The target was a DUF4258 domain-containing protein from Candidatus Lindowbacteria bacterium, possibly a single domain of a longer sequence. The binder was a minibinder of 69 residues. All structures and binding outcomes described here were computed from predicted interfaces; none has been measured.

Target sequence: MTIIITRNAAMHILKHAVSTQEIRQAERDPVRVIARSRAAFNIVYARTHAGRLLVIVIERRPAGQFLITARDMAPWEKRFYRKKRKTRREDETD

Starting design: MAKVEELSRREIKALVAIAAVGYEYYIEDTGNSDPRAFIKWFLKDYLPDYIISEETIDEFTREFLEFLQ

This is the structural model for those sequences.
């Protein structure tokens, strides 16, 4: 799934020291966790190549999924992500 | 330190969308279903470099409750 990154969104995530390259790495994380929130928002929990743990907010629109913001995971989000990764890995061992 | 009141509507909506996912886990973990207590905890944990006023907590709680509707 491809996240649409506008110029404004790319500049916005720099406030959290997050680059568009890191978003593309997170997109390709094979164990990324996607949680559906209310309305048209999805939350992507993923790891960059350097091991940085990001929470990425996207909005589903008719034209596709747009990046809203991204930042480092809070401690509870790291626990949530690690738990969901373990469950997913067990499902895939076969 | 930056103030949370300086966040754009985009940032507020994004934080509220994240909070909606986290609220269920907060209740499971603490047994506390008070939205304001959750938002106070959430903002402090999520925005540790920000000064967070009681007014800001009230504003976010209001936005959060509207989002859940």
């Amino acid at each position: 799934m491809t996240i649409i990154i506008t110029r404004n969104a790319a500049m916005h995530i720099l406030k959290h020291a997050v680059s568009t390259q890191e978003i593309r790495q997170a997109e390709r994380d094979p164990v990324r966790v996607i949680a559906r929130s209310r309305a048209a928002f999805n939350i992507v929990y993923a790891r960059t190549h350097a091991g940085r743990l990001l929470v990425i907010v996207i909005e589903r629109r008719p034209a596709g999924q747009f990046l809203i913001t991204a930042r480092d995971m809070a401690p509870w989000e790291k626990r949530f992500y690690r738990k969901k990764r373990k469950t997913r890995r067990e499902d895939e061992t076969d | 330190m930056a103030k949370v009141e300086e966040l754009s509507r985009r940032e507020i909506k994004a934080l509220v969308a994240i909070a909606a996912v986290g609220y269920e886990y907060y209740i499971e973990d603490t047994g506390n279903s008070d939205p304001r207590a959750f938002i106070k905890w959430f903002l402090k944990d999520y925005l540790p470099d920000y000064i967070i006023s009681e007014e800001t907590i009230d504003e976010f709680t209001r936005e959060f409750l509207e989002f859940l509707q």

In the predicted complex, helix 1 of the binder supplied most of the interface. Its Arg10 packed against target Ile68 and its Glu11 against target His12. Further along, Ala14 and Ile18 lay on target Val57, with Ile18 also reaching Val55. The backbone of Ala17 hydrogen-bonded to target Ser37, and its side chain met Phe41. Val21 rested on Ala35 and Ser37, and Tyr25 on Phe80. Helix 2 placed Trp41 against target Trp76, and Tyr46 against Arg71, Ala74 and Glu77, with a hydrogen bond to Glu77. In helix 3, Phe67 covered target Arg38 and Phe41, while Leu68 packed against Arg38 and hydrogen-bonded to it through its backbone. The site thus combined a largely apolar strand surface with charged and polar residues around it.

Each variant below was compared with the working design, meaning the best design reached up to that point.

## Variant 1: K13R

The first substitution replaced Lys13, in helix 1 of the binder, with arginine. Lys13 made only light contact with target Phe41. All told, the K13R variant was predicted to bind the target no differently, and the working design was retained. Arg13 kept the same light contact with Phe41. Both side chains are long and positively charged, which probably explains the similarity.

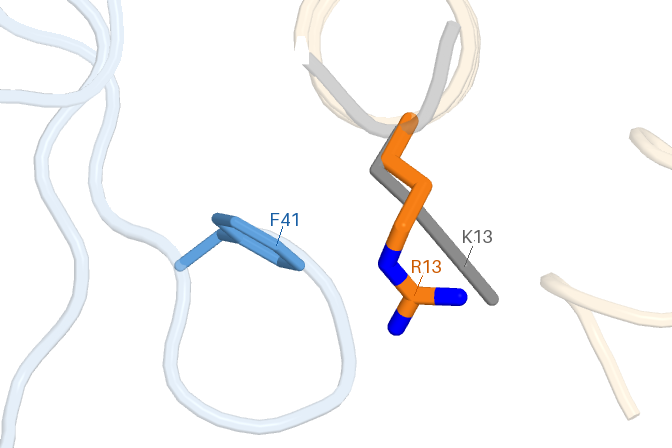
Close-up of K13R beside target Phe41, with the old side chain in gray, the new one in orange and the target's residues in blue. These views use one predicted model apiece and draw its polar contacts as dashes; only those that persist from model to model count as bonds in the text.

## Variant 2: F67I

Phe67, in helix 3 of the binder, packed against target Arg38 and Phe41. The substitution exchanged its aromatic ring for the smaller, branched side chain of isoleucine. The predicted affinity conferred by F67I trailed that of the working design, which was left unchanged. The variant was not placed reliably on the target, so its individual contacts could not be interpreted. Loss of the flat aromatic surface facing Arg38 and Phe41 is a plausible cause.

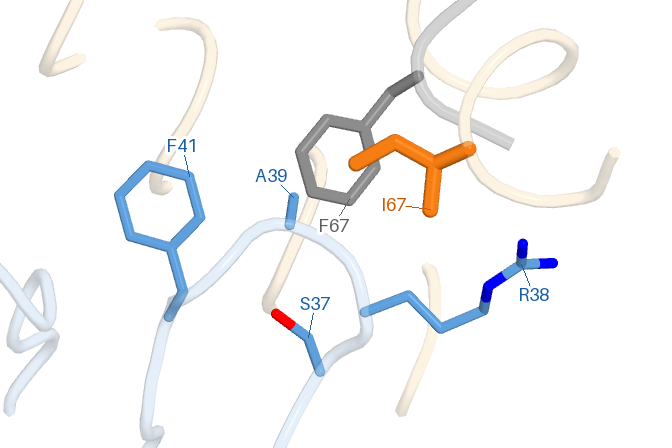
Close-up of F67I near target Ser37, Arg38, Ala39 and Phe41.

## Variant 3: E11A

Glu11, in helix 1 of the binder, lay against target His12. Alanine at this position removed both the carboxylate and most of the side chain's length. E11A appeared to impair predicted binding severely, and the substitution was not kept. No dependable placement was obtained for the variant, leaving no new contacts to describe. The likeliest explanation is the loss of a negatively charged group beside a histidine-bearing, partly basic surface.

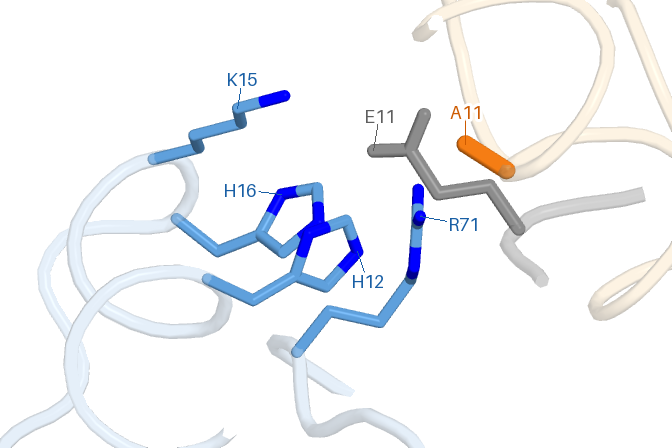
Close-up of E11A, laid onto the earlier design's pose, near target His12, Lys15, His16 and Arg71.

## Variant 4: Y25Q

Tyr25, towards the end of helix 1 in the binder, packed against target Phe80. Glutamine replaced its aromatic ring with a shorter, polar amide. The effect of Y25Q on target engagement was predicted to be comparable to that of the working design, which remained in place. Gln25 gave up Phe80 and only grazed target Lys83, and binder Tyr46 lost its hydrogen bond to target Glu77. Elsewhere, binder Ile18 and Phe42 gained packing against target Trp76, and Phe67 against target Ala39. These gains may have offset the losses.

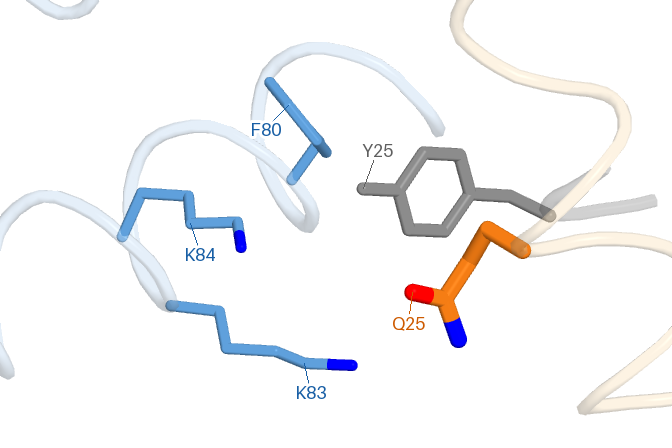
Close-up of Y25Q near target Phe80, Lys83 and Lys84.

## Variant 5: I18Y

Ile18, midway along helix 1 of the binder, packed against target Val55 and Val57. The substitution introduced tyrosine, which is larger, aromatic and bears a hydroxyl group. All told, the I18Y variant was predicted to bind the target far more weakly, and the working design stood. The prediction did not settle on a trustworthy arrangement, so Tyr18 could not be assigned contacts. The added bulk was probably difficult to accommodate where a compact aliphatic side chain had met two valines.

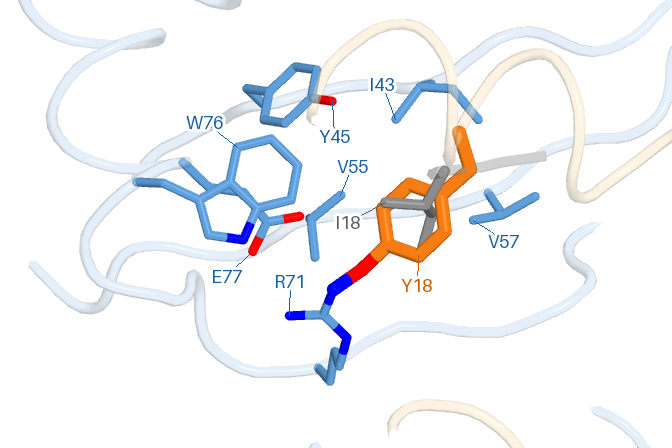
Close-up of I18Y near target Ile43, Tyr45, Val55, Val57, Arg71, Trp76 and Glu77.

## Variant 6: R10K

Arg10, near the start of helix 1 in the binder, packed against target Ile68. Lysine preserved the positive charge but replaced the broad guanidinium group with a single amine. The predicted affinity conferred by R10K equaled that of the working design, and arginine was retained. Lys10 no longer packed against Ile68 and sat near the like-charged target Arg61, while binder Phe42 gained packing against target Trp76. Retention of the positive charge may have helped to limit the effect.

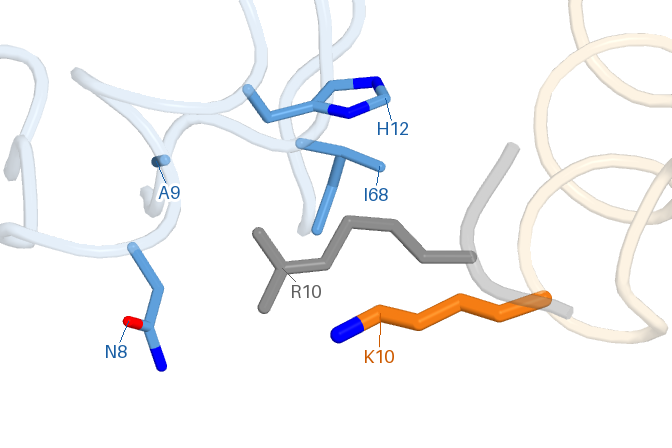
Close-up of R10K near target Asn8, Ala9, His12 and Ile68.

## Variant 7: A14G

Ala14, in helix 1 of the binder, packed its methyl group against target Val57. Glycine removed that side chain altogether. A14G appeared to improve predicted binding to the target, and it was carried forward into the working design. Gly14 retained light contact with target Val57, Ile68 and Thr69. Nearby, binder Arg10 gained packing against target Ala9 and a hydrogen bond to the backbone of target Leu67, and Glu11 gained a hydrogen bond to target His16. The smaller residue may have allowed a closer fit that favored these neighboring contacts.

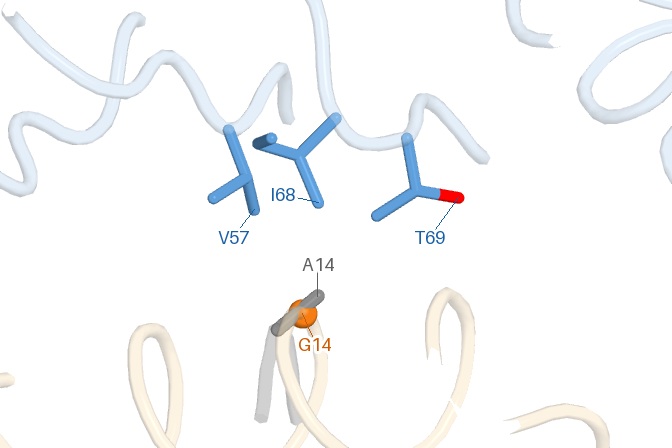
Close-up of A14G near target Val57, Ile68 and Thr69.

## Variant 8: G22E

Gly22, in the later part of helix 1 in the binder, just reached target Trp76. Glutamate added a long, negatively charged side chain at this point. The effect of G22E on target engagement was predicted to be greatly reduced relative to the working design, which kept its glycine. The variant lacked a reliable placement, and no contacts could be read from it. Insufficient room for a larger, charged side chain close to Trp76 is the probable reason.

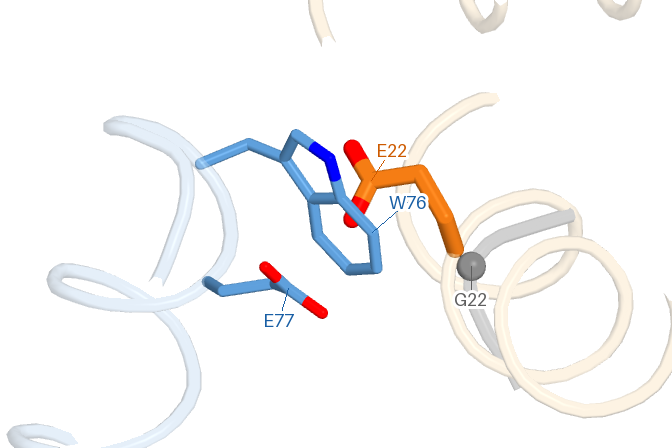
Close-up of G22E, laid onto the earlier design's pose, near target Trp76 and Glu77.

## Variant 9: V21T

In the working design, Val21 of binder helix 1 packed against target Ala35, Ser37 and Phe80. Threonine is similar in size but exchanges a methyl group for a hydroxyl. All told, the V21T variant was predicted to bind the target far more weakly, and valine was kept. Thr21 made only slight contact with target Ala35, Ser37, Ile43 and Tyr45, and Phe80 was lost. Binder Glu11 also lost its hydrogen bond to target His16. The added polarity probably suited this apolar contact poorly.

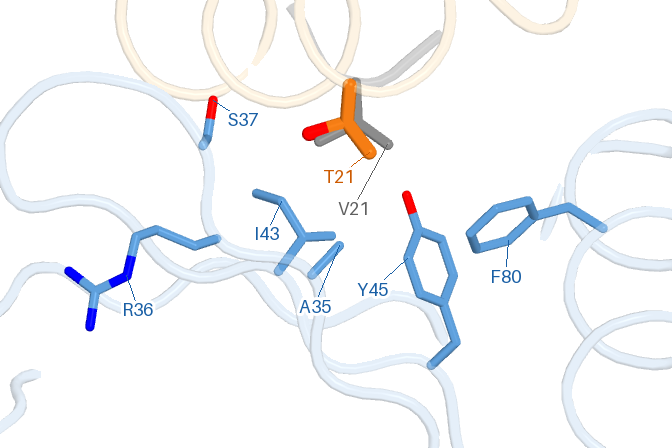
Close-up of V21T near target Ala35, Arg36, Ser37, Ile43, Tyr45 and Phe80.

## Variant 10: L68M

Leu68, near the end of helix 3 in the binder, packed against target Arg38 and hydrogen-bonded to it through its backbone. Methionine offered a longer, unbranched apolar side chain. The predicted affinity conferred by L68M exceeded that of the working design, and methionine was carried forward alongside Gly14. Met68 preserved both interactions with Arg38. The only recorded gain was a hydrogen bond between binder Tyr46 and target Trp76. Since the contacts at the substituted position were unchanged, they do not clearly explain the improvement.

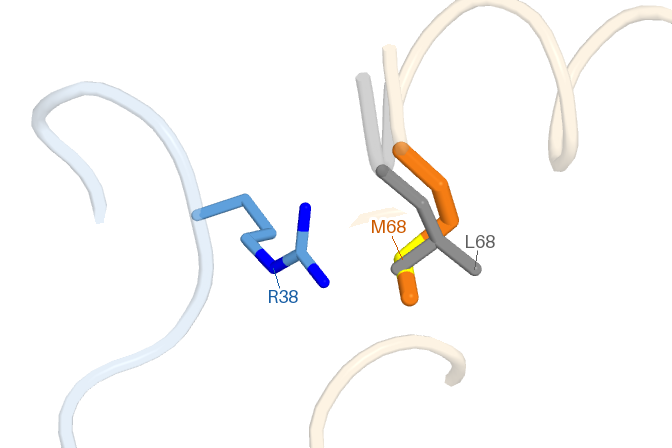
Close-up of L68M near target Arg38.

## Variant 11: R10D

By this stage, binder Arg10 packed against target Ala9, His12 and Ile68, and its side chain hydrogen-bonded to the backbone of target Leu67 and Ile68. Aspartate shortened the side chain and reversed its charge. R10D appeared to impair predicted binding to the target severely, and Arg10 was retained. Asp10 had only a slight contact with Ile68. Hydrogen bonds from binder Glu11 to target His12 and from binder Tyr46 to target Trp76 also disappeared. The shorter acidic group probably could not replace arginine's reach and hydrogen bonding.

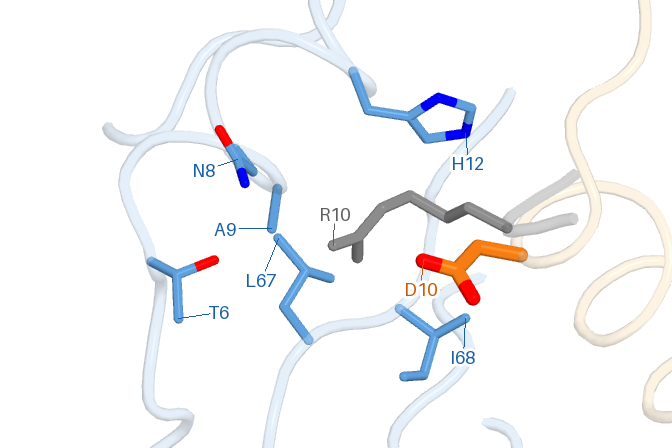
Close-up of R10D near target Thr6, Asn8, Ala9, His12, Leu67 and Ile68.

## Variant 12: R10G

The same arginine, with its packing against target Ala9, His12 and Ile68 and its hydrogen bonds to the backbone of Leu67 and Ile68, was next replaced by glycine. This removed the side chain without introducing an opposing charge. The effect of R10G on target engagement was predicted to be greatly reduced relative to the working design, which was unchanged. Gly10 only skimmed Ile68. Binder Glu11 lost its hydrogen bonds to target His12 and His16 and its salt bridge with target Arg71. Absence of the long, hydrogen-bonding side chain is the simplest explanation.

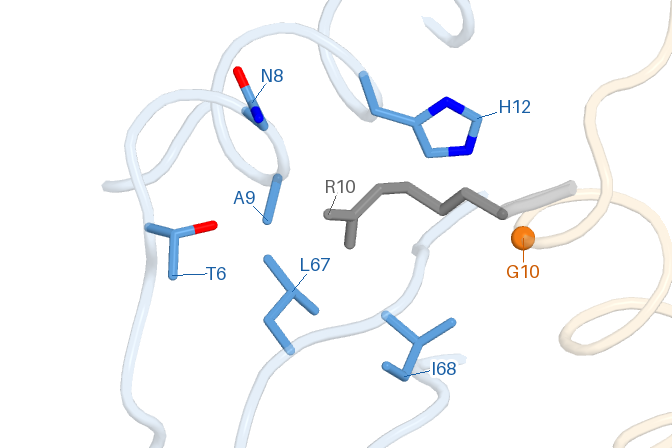
Close-up of R10G near target Thr6, Asn8, Ala9, His12, Leu67 and Ile68.

## Variant 13: F42W

Phe42, in helix 2 of the binder, was in slight contact with target Trp76. Tryptophan substituted a larger aromatic ring system. All told, the F42W variant was predicted to bind the target more weakly, and phenylalanine was kept. Trp42 had no lasting contact with the target. Hydrogen bonds from binder Tyr25 to target Arg79 and from binder Tyr46 to target Trp76 were lost, although binder Val21 gained packing against target Ile43. The extra bulk may have fitted poorly beside Trp76.

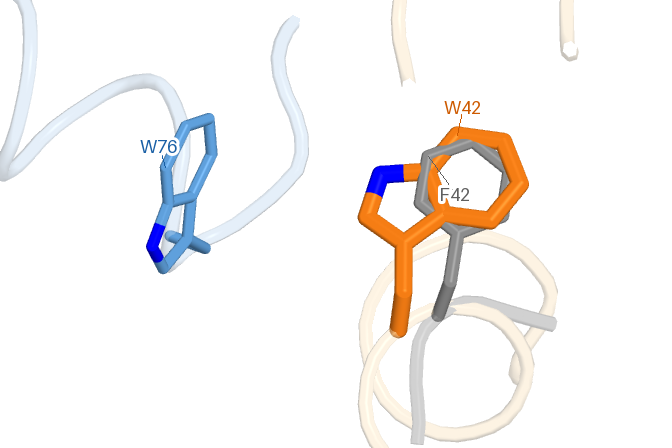
Close-up of F42W near target Trp76.

## Variant 14: S8N

Ser8, in the loop preceding helix 1 of the binder, brushed target His12. Asparagine replaced the small hydroxyl side chain with a larger amide. The predicted affinity conferred by S8N trailed that of the working design, so serine remained. Asn8 still touched His12 lightly and added a similarly light contact with target Lys15. These contacts do not account for the weaker prediction.

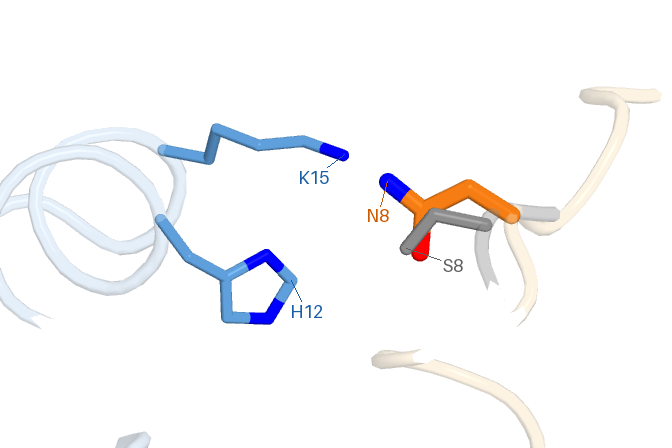
Close-up of S8N near target His12 and Lys15.

## Variant 15: G14E

Gly14, introduced earlier into helix 1 of the binder, lay in light contact with target Val57, Ile68 and Thr69. Glutamate placed a long, charged side chain there. G14E appeared to impair predicted binding to the target severely, and Gly14 stayed. Glu14 itself packed against Ile68 and Thr69 and hydrogen-bonded to target His12. However, binder Arg10 lost its packing against target Ala9 and Ile68 and its hydrogen bond to the backbone of Leu67. The larger side chain probably displaced more valuable neighboring interactions than it supplied.

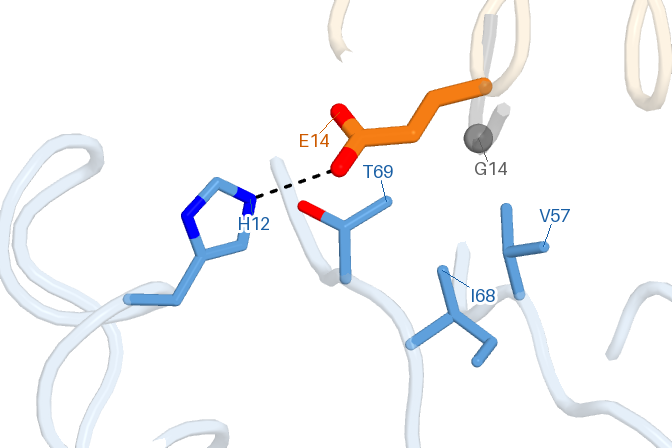
Close-up of G14E near target His12, Val57, Ile68 and Thr69.

## Variant 16: K3R

Lys3, in the loop near the start of the binder, had no lasting contact with the target. Arginine retained its positive charge while enlarging the charged group. The effect of K3R on target engagement was predicted to be improved relative to the working design, and Arg3 was carried forward with Gly14 and Met68. Arg3 also lacked a lasting target contact, so the interface offers no explanation for the gain.

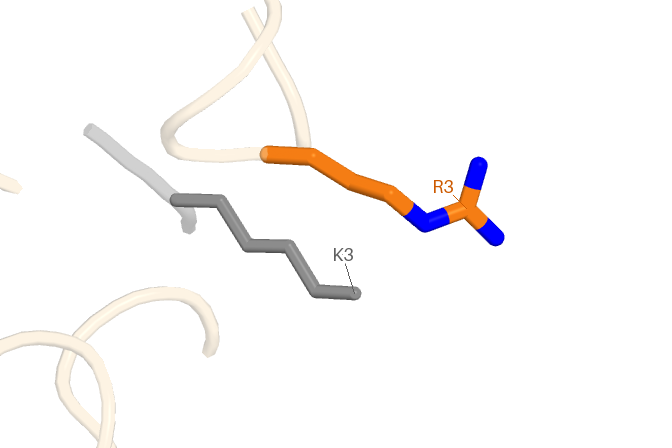
Close-up of K3R, with no target residue near enough to be drawn.

## Variant 17: K13R in the later background

K13R was examined again, now in the presence of Arg3, Gly14 and Met68. In this background, binder Lys13 packed against target Phe41 and Ile68 instead of touching Phe41 only lightly. All told, the K13R variant was predicted to bind the target more weakly, and lysine was retained. Arg13 kept a slight contact with Phe41 but lost Ile68, while binder Val21 lost its packing against target Phe80. With charge conserved, the bulkier arginine head group may simply have fitted less well in the altered interface.

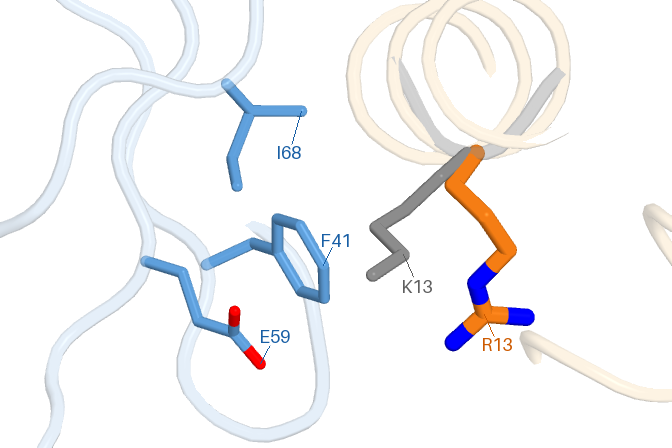
Close-up of K13R in the later background, near target Phe41, Glu59 and Ile68.

## Variant 18: A20P

Ala20, in helix 1 of the binder, made light contact with target Ser37 and Arg38. Proline introduced a rigid ring into the helix. The predicted affinity conferred by A20P trailed that of the working design, and alanine was kept. Pro20 packed against Arg38, and binder Lys13 gained a salt bridge with target Glu59. In contrast, binder Glu11 lost its hydrogen bond to target His12 and its salt bridge with target Arg71, and Ile18 lost Val55. Proline commonly disturbs helices, which may explain why local gains did not compensate.

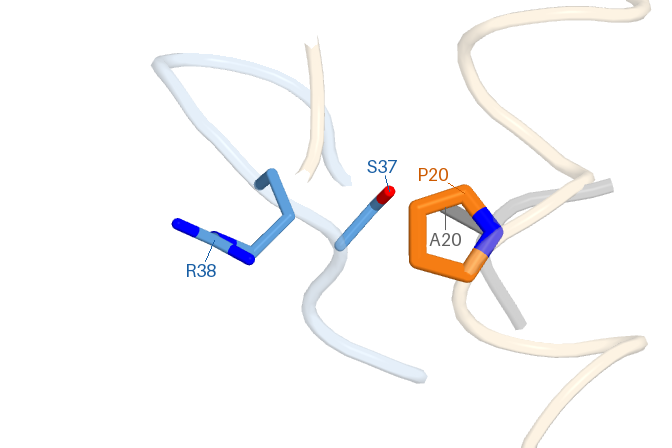
Close-up of A20P near target Ser37 and Arg38.

## Variant 19: R10F

Binder Arg10 still packed against target Ala9, His12 and Ile68 and hydrogen-bonded to the backbone of Leu67 and Ile68. Phenylalanine substituted an uncharged aromatic ring. R10F appeared to impair predicted binding to the target severely, and arginine was retained. Phe10 packed against His12 and Ile68 but lost Ala9 and both backbone hydrogen bonds. Binder Glu11 also lost its hydrogen bonds to His12 and His16 and its salt bridge with Arg71. Apolar packing alone was probably insufficient here.

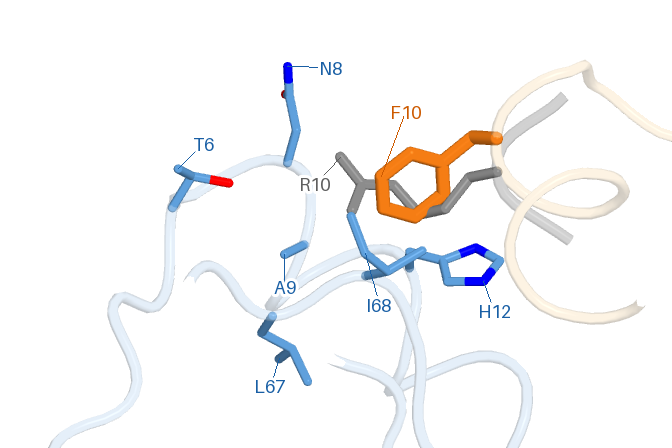
Close-up of R10F near target Thr6, Asn8, Ala9, His12, Leu67 and Ile68.

## The final design

The best design overall was the working design carrying A14G, L68M and K3R. It was predicted to bind far more strongly than the starting design, and its modelled interface was well defined.

Final design: MARVEELSRREIKGLVAIAAVGYEYYIEDTGNSDPRAFIKWFLKDYLPDYIISEETIDEFTREFLEFMQ

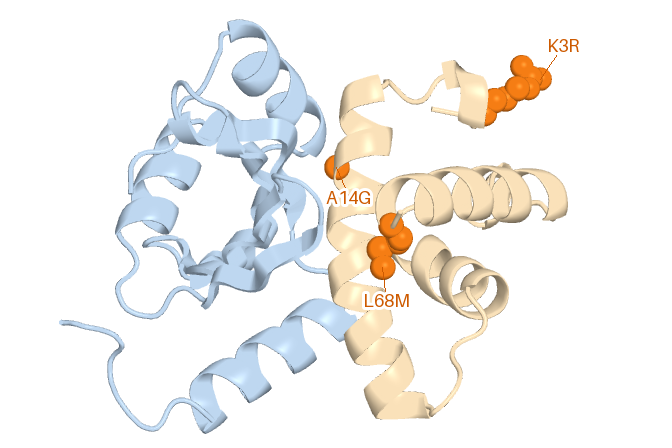
The whole final complex, with the target in pale blue, the binder in pale orange and the side chains that differ from the start shown as orange spheres.

## What this target appears to want from a binder

The predictions favored a helix carrying a small residue at its center, flanked by charged and compact apolar side chains. At position 10, a long, positively charged side chain was preferred. Arginine reached target Ala9, His12 and Ile68 and the backbone of Leu67 and Ile68. Lysine was equivalent in the starting design but was not tested in the later background, whereas aspartate, glycine and phenylalanine were all strongly disfavored there. Glutamate at position 11 suited target His12, His16 and Arg71, and its removal was costly.

Position 14 favored glycine over alanine, and a bulky glutamate was harmful even though it made contacts of its own. Isoleucine at 18 and valine at 21 matched the apolar surface formed by target Val55, Val57, Ala35 and Phe80; tyrosine at 18 and threonine at 21 were poor replacements. Lysine at 13 was interchangeable with arginine at first but preferable in the later background, so this preference depended on context.

At the edges of the site, the predictions favored phenylalanine at 67 against target Arg38 and Phe41, and methionine at 68 beside Arg38. Phenylalanine at 42 was preferred to tryptophan near target Trp76. Tyr46 and Trp41 also contributed to the final interface, but neither was varied, so their importance remains untested. The aromatic ring at 25 was less critical in the starting design, where glutamine was tolerated.

The changes to avoid were added bulk or charge at 14 and 22, proline at 20, and loss of the charged side chains at 10 and 11. The benefits of Arg3 and Met68, and the penalty for asparagine at 8, were not explained by direct contacts and are best treated as observations specific to this design, not as general rules.